The target is the 18 kDa subunit of the Vaccinia virus DNA-directed RNA polymerase.

Target sequence: MSSFVTNGYLPVTLEPHELTLDIKTNIRNAVYKTYLHREISGKMAKKIEIREDVELPLGEIVNNSVVINVPCVITYAYYHVGDIVRGTLNIEDESNVTIQCGDLICKLSRDSGTVSFSDSKYCFFRNGNAYDNGSEVTAVLMEAQQGIESSFVFLANIVDS

Starting minibinder: SLEDEGFEKVSDEERNGFRYAVYRDKETGELFNVFRVEEELDDPIAEYFINELKPGESVALMIFAKGVDEPVINRYRRAPQQ

Computed backbone of the complex, before any changes:
Amino acid sequence: MSSFVTNGYLPVTLEPHELTLDIKTNIRNAVYKTYLHREISGKMAKKIEIREDVELPLGEIVNNSVVINVPCVITYAYYHVGDIVRGTLNIEDESNVTIQCGDLICKLSRDSGTVSFSDSKYCFFRNGNAYDNGSEVTAVLMEAQQGIESSFVFLANIVDS
Amino acid sequence: SLEDEGFEKVSDEERNGFRYAVYRDKETGELFNVFRVEEELDDPIAEYFINELKPGESVALMIFAKGVDEPVINRYRRAPQQ
Repeated sequence: MSSFVTNGYLPVTLEPHELTLDIKTNIRNAVYKTYLHREISGKMAKKIEIREDVELPLGEIVNNSVVINVPCVITYAYYHVGDIVRGTLNIEDESNVTIQCGDLICKLSRDSGTVSFSDSKYCFFRNGNAYDNGSEVTAVLMEAQQGIESSFVFLANIVDS
Repeated sequence: SLEDEGFEKVSDEERNGFRYAVYRDKETGELFNVFRVEEELDDPIAEYFINELKPGESVALMIFAKGVDEPVINRYRRAPQQ
């Protein structure tokens, strides 16, 4: 996982009832709800700090709402194809095999191995190796996918020993 | 105050029963319709500003709350019509 810090403006939309005396709180909540821990365009905002040393731009009325571009310091995180990760193998069924690596979900294709069920246990077979459900495995990231909630999603392959 | 913020009053106006003052930003020359709101911001007033602001007009809400020495000033603009 790689990260960087940048300055930027994050647009948020407020409704008329949110233009209260406590608008700063409403802006902060809108920024966090819209952007914090969300995977967008291959990166995720891990930390957002609203800059109070920069004057807010003039809010723009669009239809029946107001758009405010909020000046922020943003810490982004991301992964690359070819990154090596370790995580917990999760075999739900023959078609749903994943590796959970913190904020990263690695999906394994059916073509990468074979799932078997014996003695009330799932096992994944690849290249003559057996991997038990719930074991720690190493994987290489092959292709970025659409993220889910607070997680990156990649197609990946187990790296055999 | 608005004068301390670099604004100068131009006129007092009324639109559909809502009274407001017009101020000019001395630096940019831009005009703002300024509404004074005592205590809590009233949703009907906020909805009126948003719905009745003409293309290219700007508004500032000066909100005076009990126990607060300075008002909260929020500024907005409706984009000009093409």

All structures and effects here are model predictions, and none has been checked by experiment.

The first mutant is N51H+N74W, in the binder's helix 1 and strand 5. The start has no reliable docked pose, so neither asparagine has contacts to report. According to the model, the pair likely has no effect on binding. The mutant can't be placed with confidence either, and the start remains the working design.

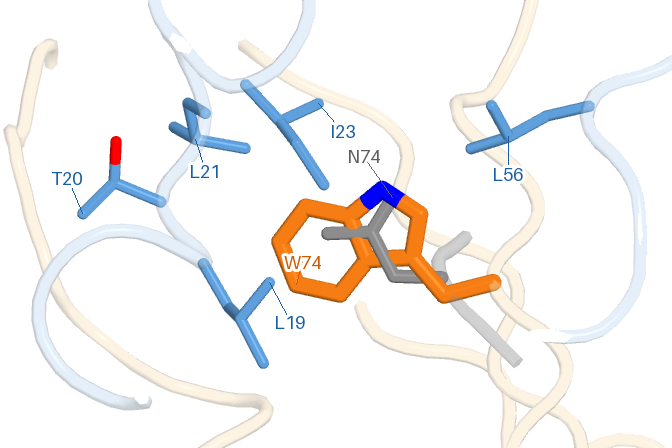
N74W near target L19, T20, L21 and I23, with the old side chain gray, the new one orange and target residues blue. Only one of the repeated predictions is pictured each time, with dashes for its possible hydrogen bonds; a bond that most other predictions lack is treated as absent in the text.

Y76L+A79P changes strand 5 and the loop after it, again with no old contacts to go on. The predicted effect on binding is strongly favorable, and this becomes the working design. A pose emerges in which binder L76 sits against target L19, I61 and V66, while P79 grazes target E60 and I61. Leucine plausibly suits this hydrophobic patch better than tyrosine, and proline may stiffen the loop, but their contributions can't be separated.

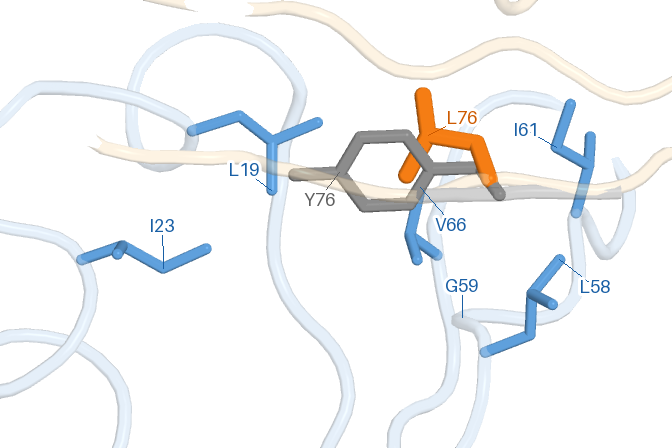
Y76L with target L19, I61 and V66.

In L41F+V72T+L76T, the outgoing loop residue L41 touches target L19. On strand 5, V72 touches target L21, and L76 meets target L19, I61 and V66. Predicted affinity holds steady, and the swaps aren't kept. T72 still meets target L21, which F41 only brushes, and T76 retains target I61 and V66. Binder D42 gains a hydrogen bond to the backbone of target L21 while helix 1 loses some packing, so gains and losses may cancel.

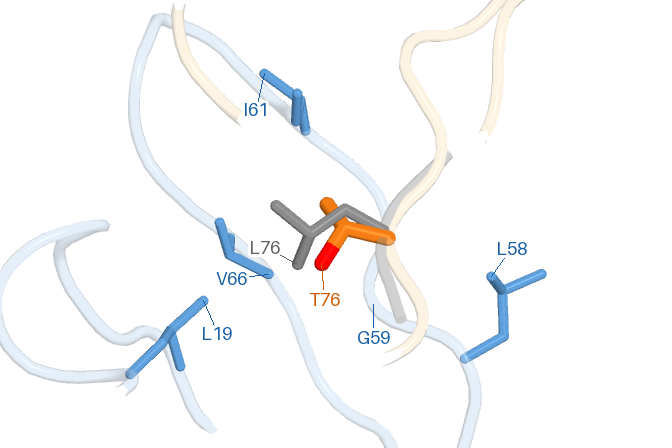
L76T with target L19, I61 and V66.

L53T+A65V+V72N replaces a loop leucine lying against target I61, plus a loop alanine and a strand 5 valine that both contact target L21. Set against the working design, its modelled binding is far inferior, and it is dropped. No reliable pose remains. Making two hydrophobic contacts polar could be responsible, as could crowding from the larger residue at 65.

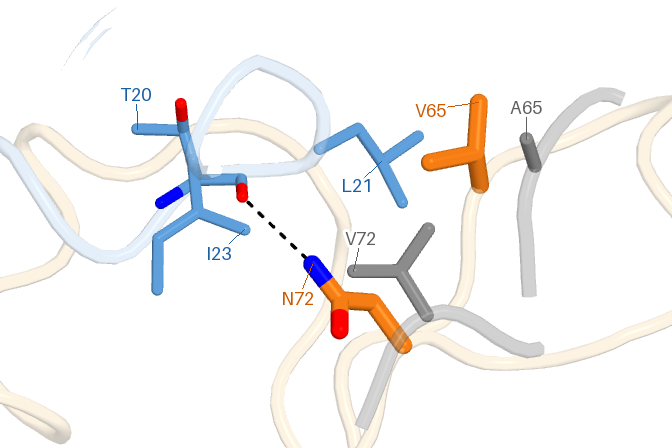
V72N and A65V with target T20, L21 and I23.

Next is E47R+I50L+R78Y. In helix 1, E47 rests on target P16 and I50 on target P16, N64 and V66, while R78 in strand 5 lies against target I61. Predicted binding is greatly diminished, so the working design stands. The model can no longer settle on a pose. A charge reversal, altered branching and a rigid ring arrive together, and any of them might spoil the fit.

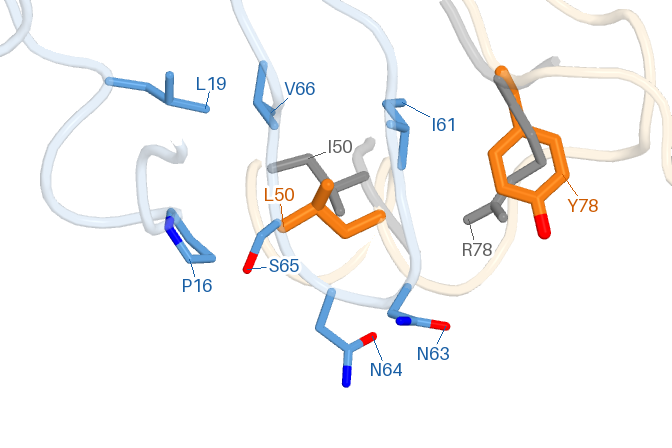
I50L and R78Y with target P16, I61, N64 and V66.

D43S+N74F alters a loop aspartate with no stable target contact and a strand 5 asparagine that touches target L19 and I23, hydrogen bonding to the former's backbone. The model says this likely enhances binding, and both swaps are carried forward. F74 lies against target L19, T20 and I23, and S43 skims target P16, H17 and L19. Burying a phenyl ring may more than repay the lost hydrogen bond, though S43 could contribute. Tryptophan at 74 shows no such benefit in the first mutant, but that background lacks a reliable pose.

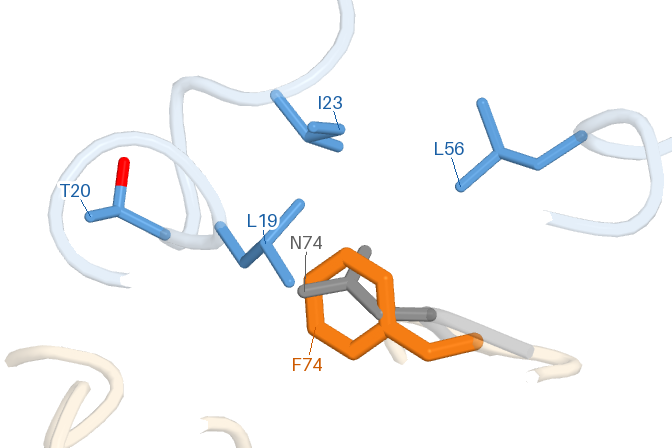
N74F with target L19, T20, I23 and L56.

E47H+I50L+R75I involves E47, on target P16, and I50, currently on target P16, I61 and V66. Strand 5's R75 forms a salt bridge with target E55, touches target L58 and pairs backbones with target G59. The computed effect on binding is detrimental, and nothing is kept. I75 preserves the packing and backbone bond but not the salt bridge, H47 has no stable contact, and L50 reaches only target N64. The pose shifts, and binder R77 also loses its salt bridge to target E60. Lost charge pairing and a looser helix probably share the blame.

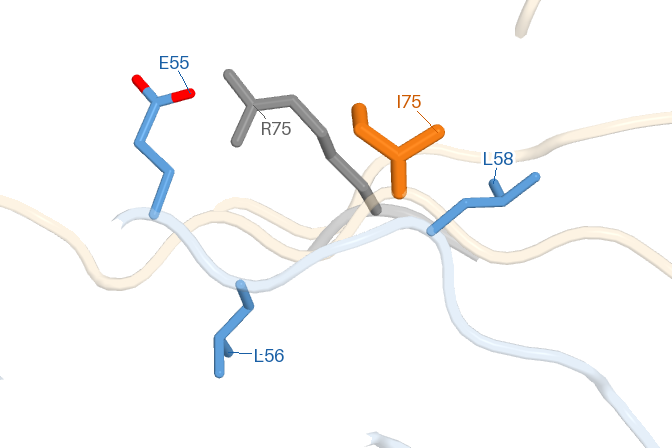
R75I with target E55, L56 and L58.

V10I+Q82N changes strand 1 and the C-terminus, neither position in steady contact with the target. Expected affinity stays level, and the working design is unchanged. The new residues find no lasting partner either, which fits conservative swaps away from the interface.

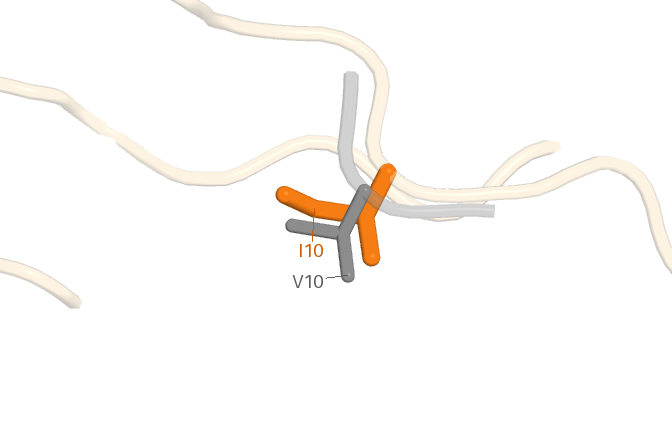
V10I, with no target residue close enough to draw.

F74Y+R78F acts on strand 5, where F74 contacts target L19, T20 and I23 and R78 contacts target I61. Compared with the working design, predicted binding is far inferior, and the pair is discarded. There is no dependable pose to inspect. The tyrosine hydroxyl may be costly to bury among nonpolar residues, but an aromatic at 78 also appears in an earlier mutant that loses its pose.

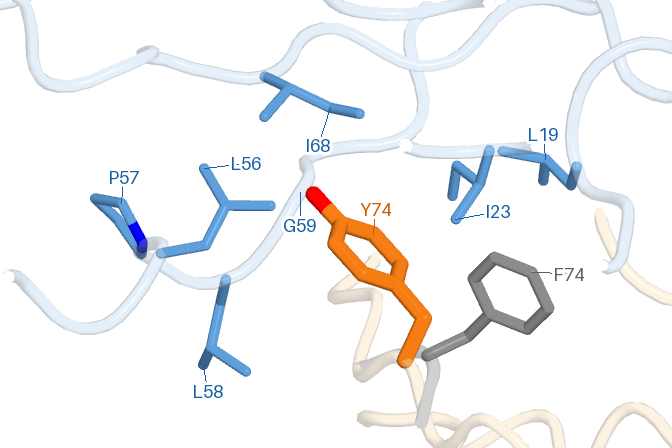
F74Y with target L19, I23, G59 and I68.

E40D+V68D swaps two loop residues that lack steady target contacts. Modelled binding is preserved, and the working design stays. Neither aspartate engages the target, although binder V72 picks up target I23. Both acids probably remain in solvent.

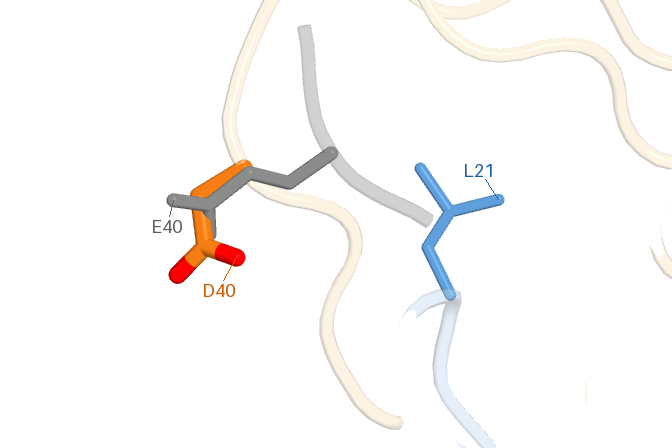
E40D with target L21.

R19E+E38D changes binder strand 2 and a loop, where neither old residue has a regular partner on the target. By the model's account, it likely has no effect on binding, and it isn't adopted. The new side chains stay off the target, while binder I50 regains target N64. The charge reversal seems too remote to matter.

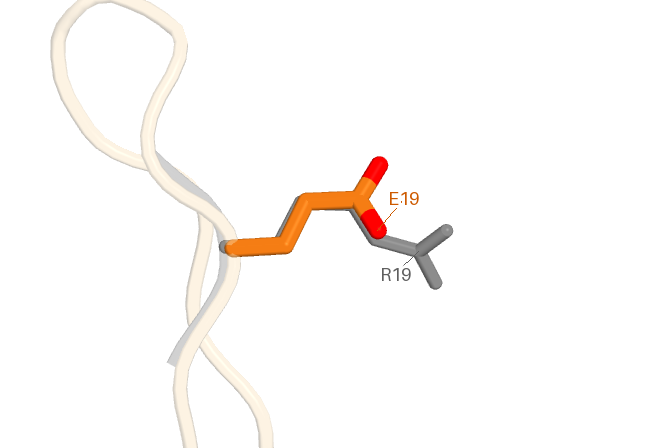
R19E, with no target residue within drawing range.

In L41E+A46P+L76F, loop residue L41 has no steady contact at this stage, A46 in helix 1 touches target L19, and L76 touches only target V66. The predicted effect on binding is favorable, and all three swaps join the working design. F76 spans target G59, I61 and V66, P46 covers target P16 and L19, and E41 stays free. Elsewhere, binder E40 takes over from V72 on target L21, and binder E5 comes near the like-charged target E55. Phenylalanine may fill the patch more fully without the starting tyrosine's hydroxyl, and proline may steady the start of the helix, but neither is tested alone.

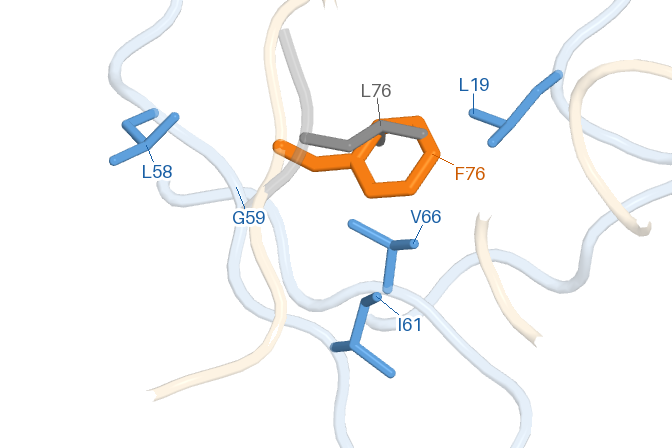
L76F with target G59, I61 and V66.

E5L+F7L+E47P replaces that loop glutamate near target E55, a strand 1 phenylalanine with no stable contact, and the helix glutamate on target P16. Predicted affinity goes down sharply, and the mutant is set aside. The like-charge pairing disappears, P47 still touches target P16, and binder S43 gains hydrogen bonds to the target backbone. However, binder E40, P46 and I50 lose target L21, L19 and V66, respectively. Consecutive prolines may distort the helix, or losing F7 may disturb the binder's own fold.

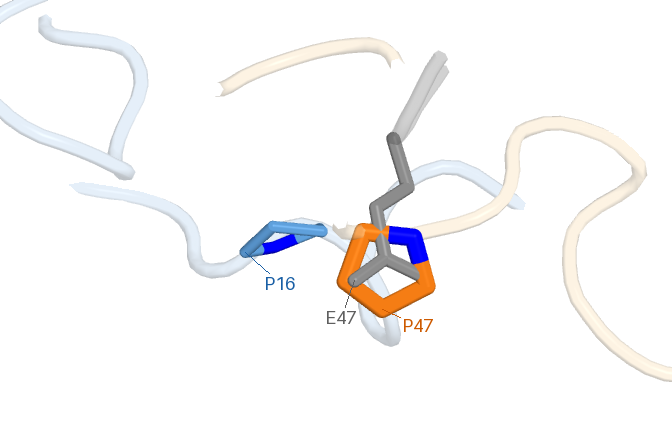
E47P with target P16.

E47D+I50L+R78W starts from E47 on target P16, I50 on target P16, N64 and V66, and R78 on target I61. Next to the working design, its computed binding is far inferior, so it is not taken up. No trustworthy pose survives. The result echoes E47R+I50L+R78Y and suggests that at least one of these positions is particular about its side chain.

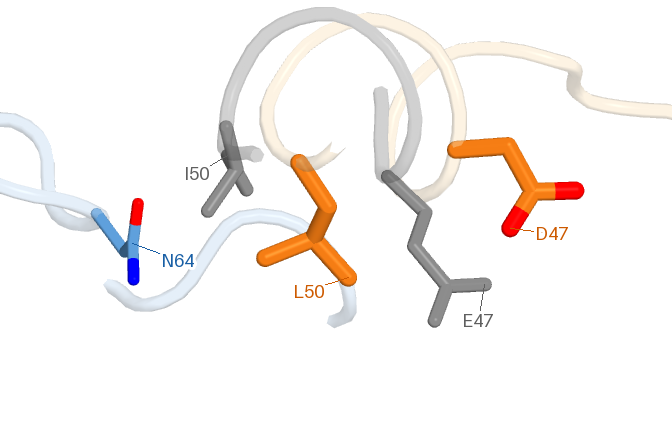
I50L and E47D near target N64, with the old binder laid onto the new pose.

The best design overall is the working design produced by L41E+A46P+L76F, which differs from the start by L41E+D43S+A46P+N74F+Y76F+A79P. Its predicted binding ranks far above the start's, with moderate confidence in the modelled interface.

Final sequence: SLEDEGFEKVSDEERNGFRYAVYRDKETGELFNVFRVEEEEDSPIPEYFINELKPGESVALMIFAKGVDEPVIFRFRRPPQQ

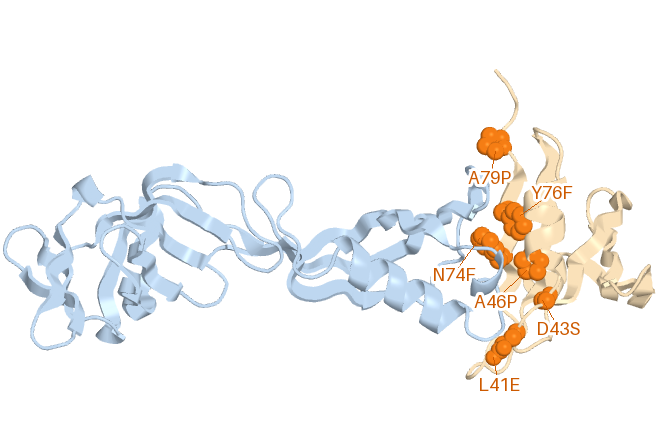
The whole final complex, with the target pale blue, the binder pale orange and side chains that differ from the start as orange spheres.

The predictions favor a binder that lays strand 5 along the target, with R75 and R77 making backbone hydrogen bonds to target G59, and R77 also to target I61. Hydrophobic side chains flank that pairing: F74 against target L19, V66 and I68, and F76 against target I61 and V66. Position 76 also accommodates leucine or threonine. Binder L53, R78 and P79 gather around target I61, while helix residues P46, E47 and I50 cover target P16, with I50 extending to target V66. Binder I63 and V72 add nonpolar contact with target I23, and two positive residues meet acids, K66 with target D22 and R77 with target E60.

Because the swaps come in groups, the cautions are inferences. The predictions disfavor mutants with an aromatic at 78, with tyrosine at 74 or 76, or with E47 replaced, whether by proline or alongside I50L. They also disfavor the combinations that remove the charge at 75 or make 53 and 72 polar together. Swaps at noncontacting positions such as binder 10, 19, 38 and 82 are predicted to change little.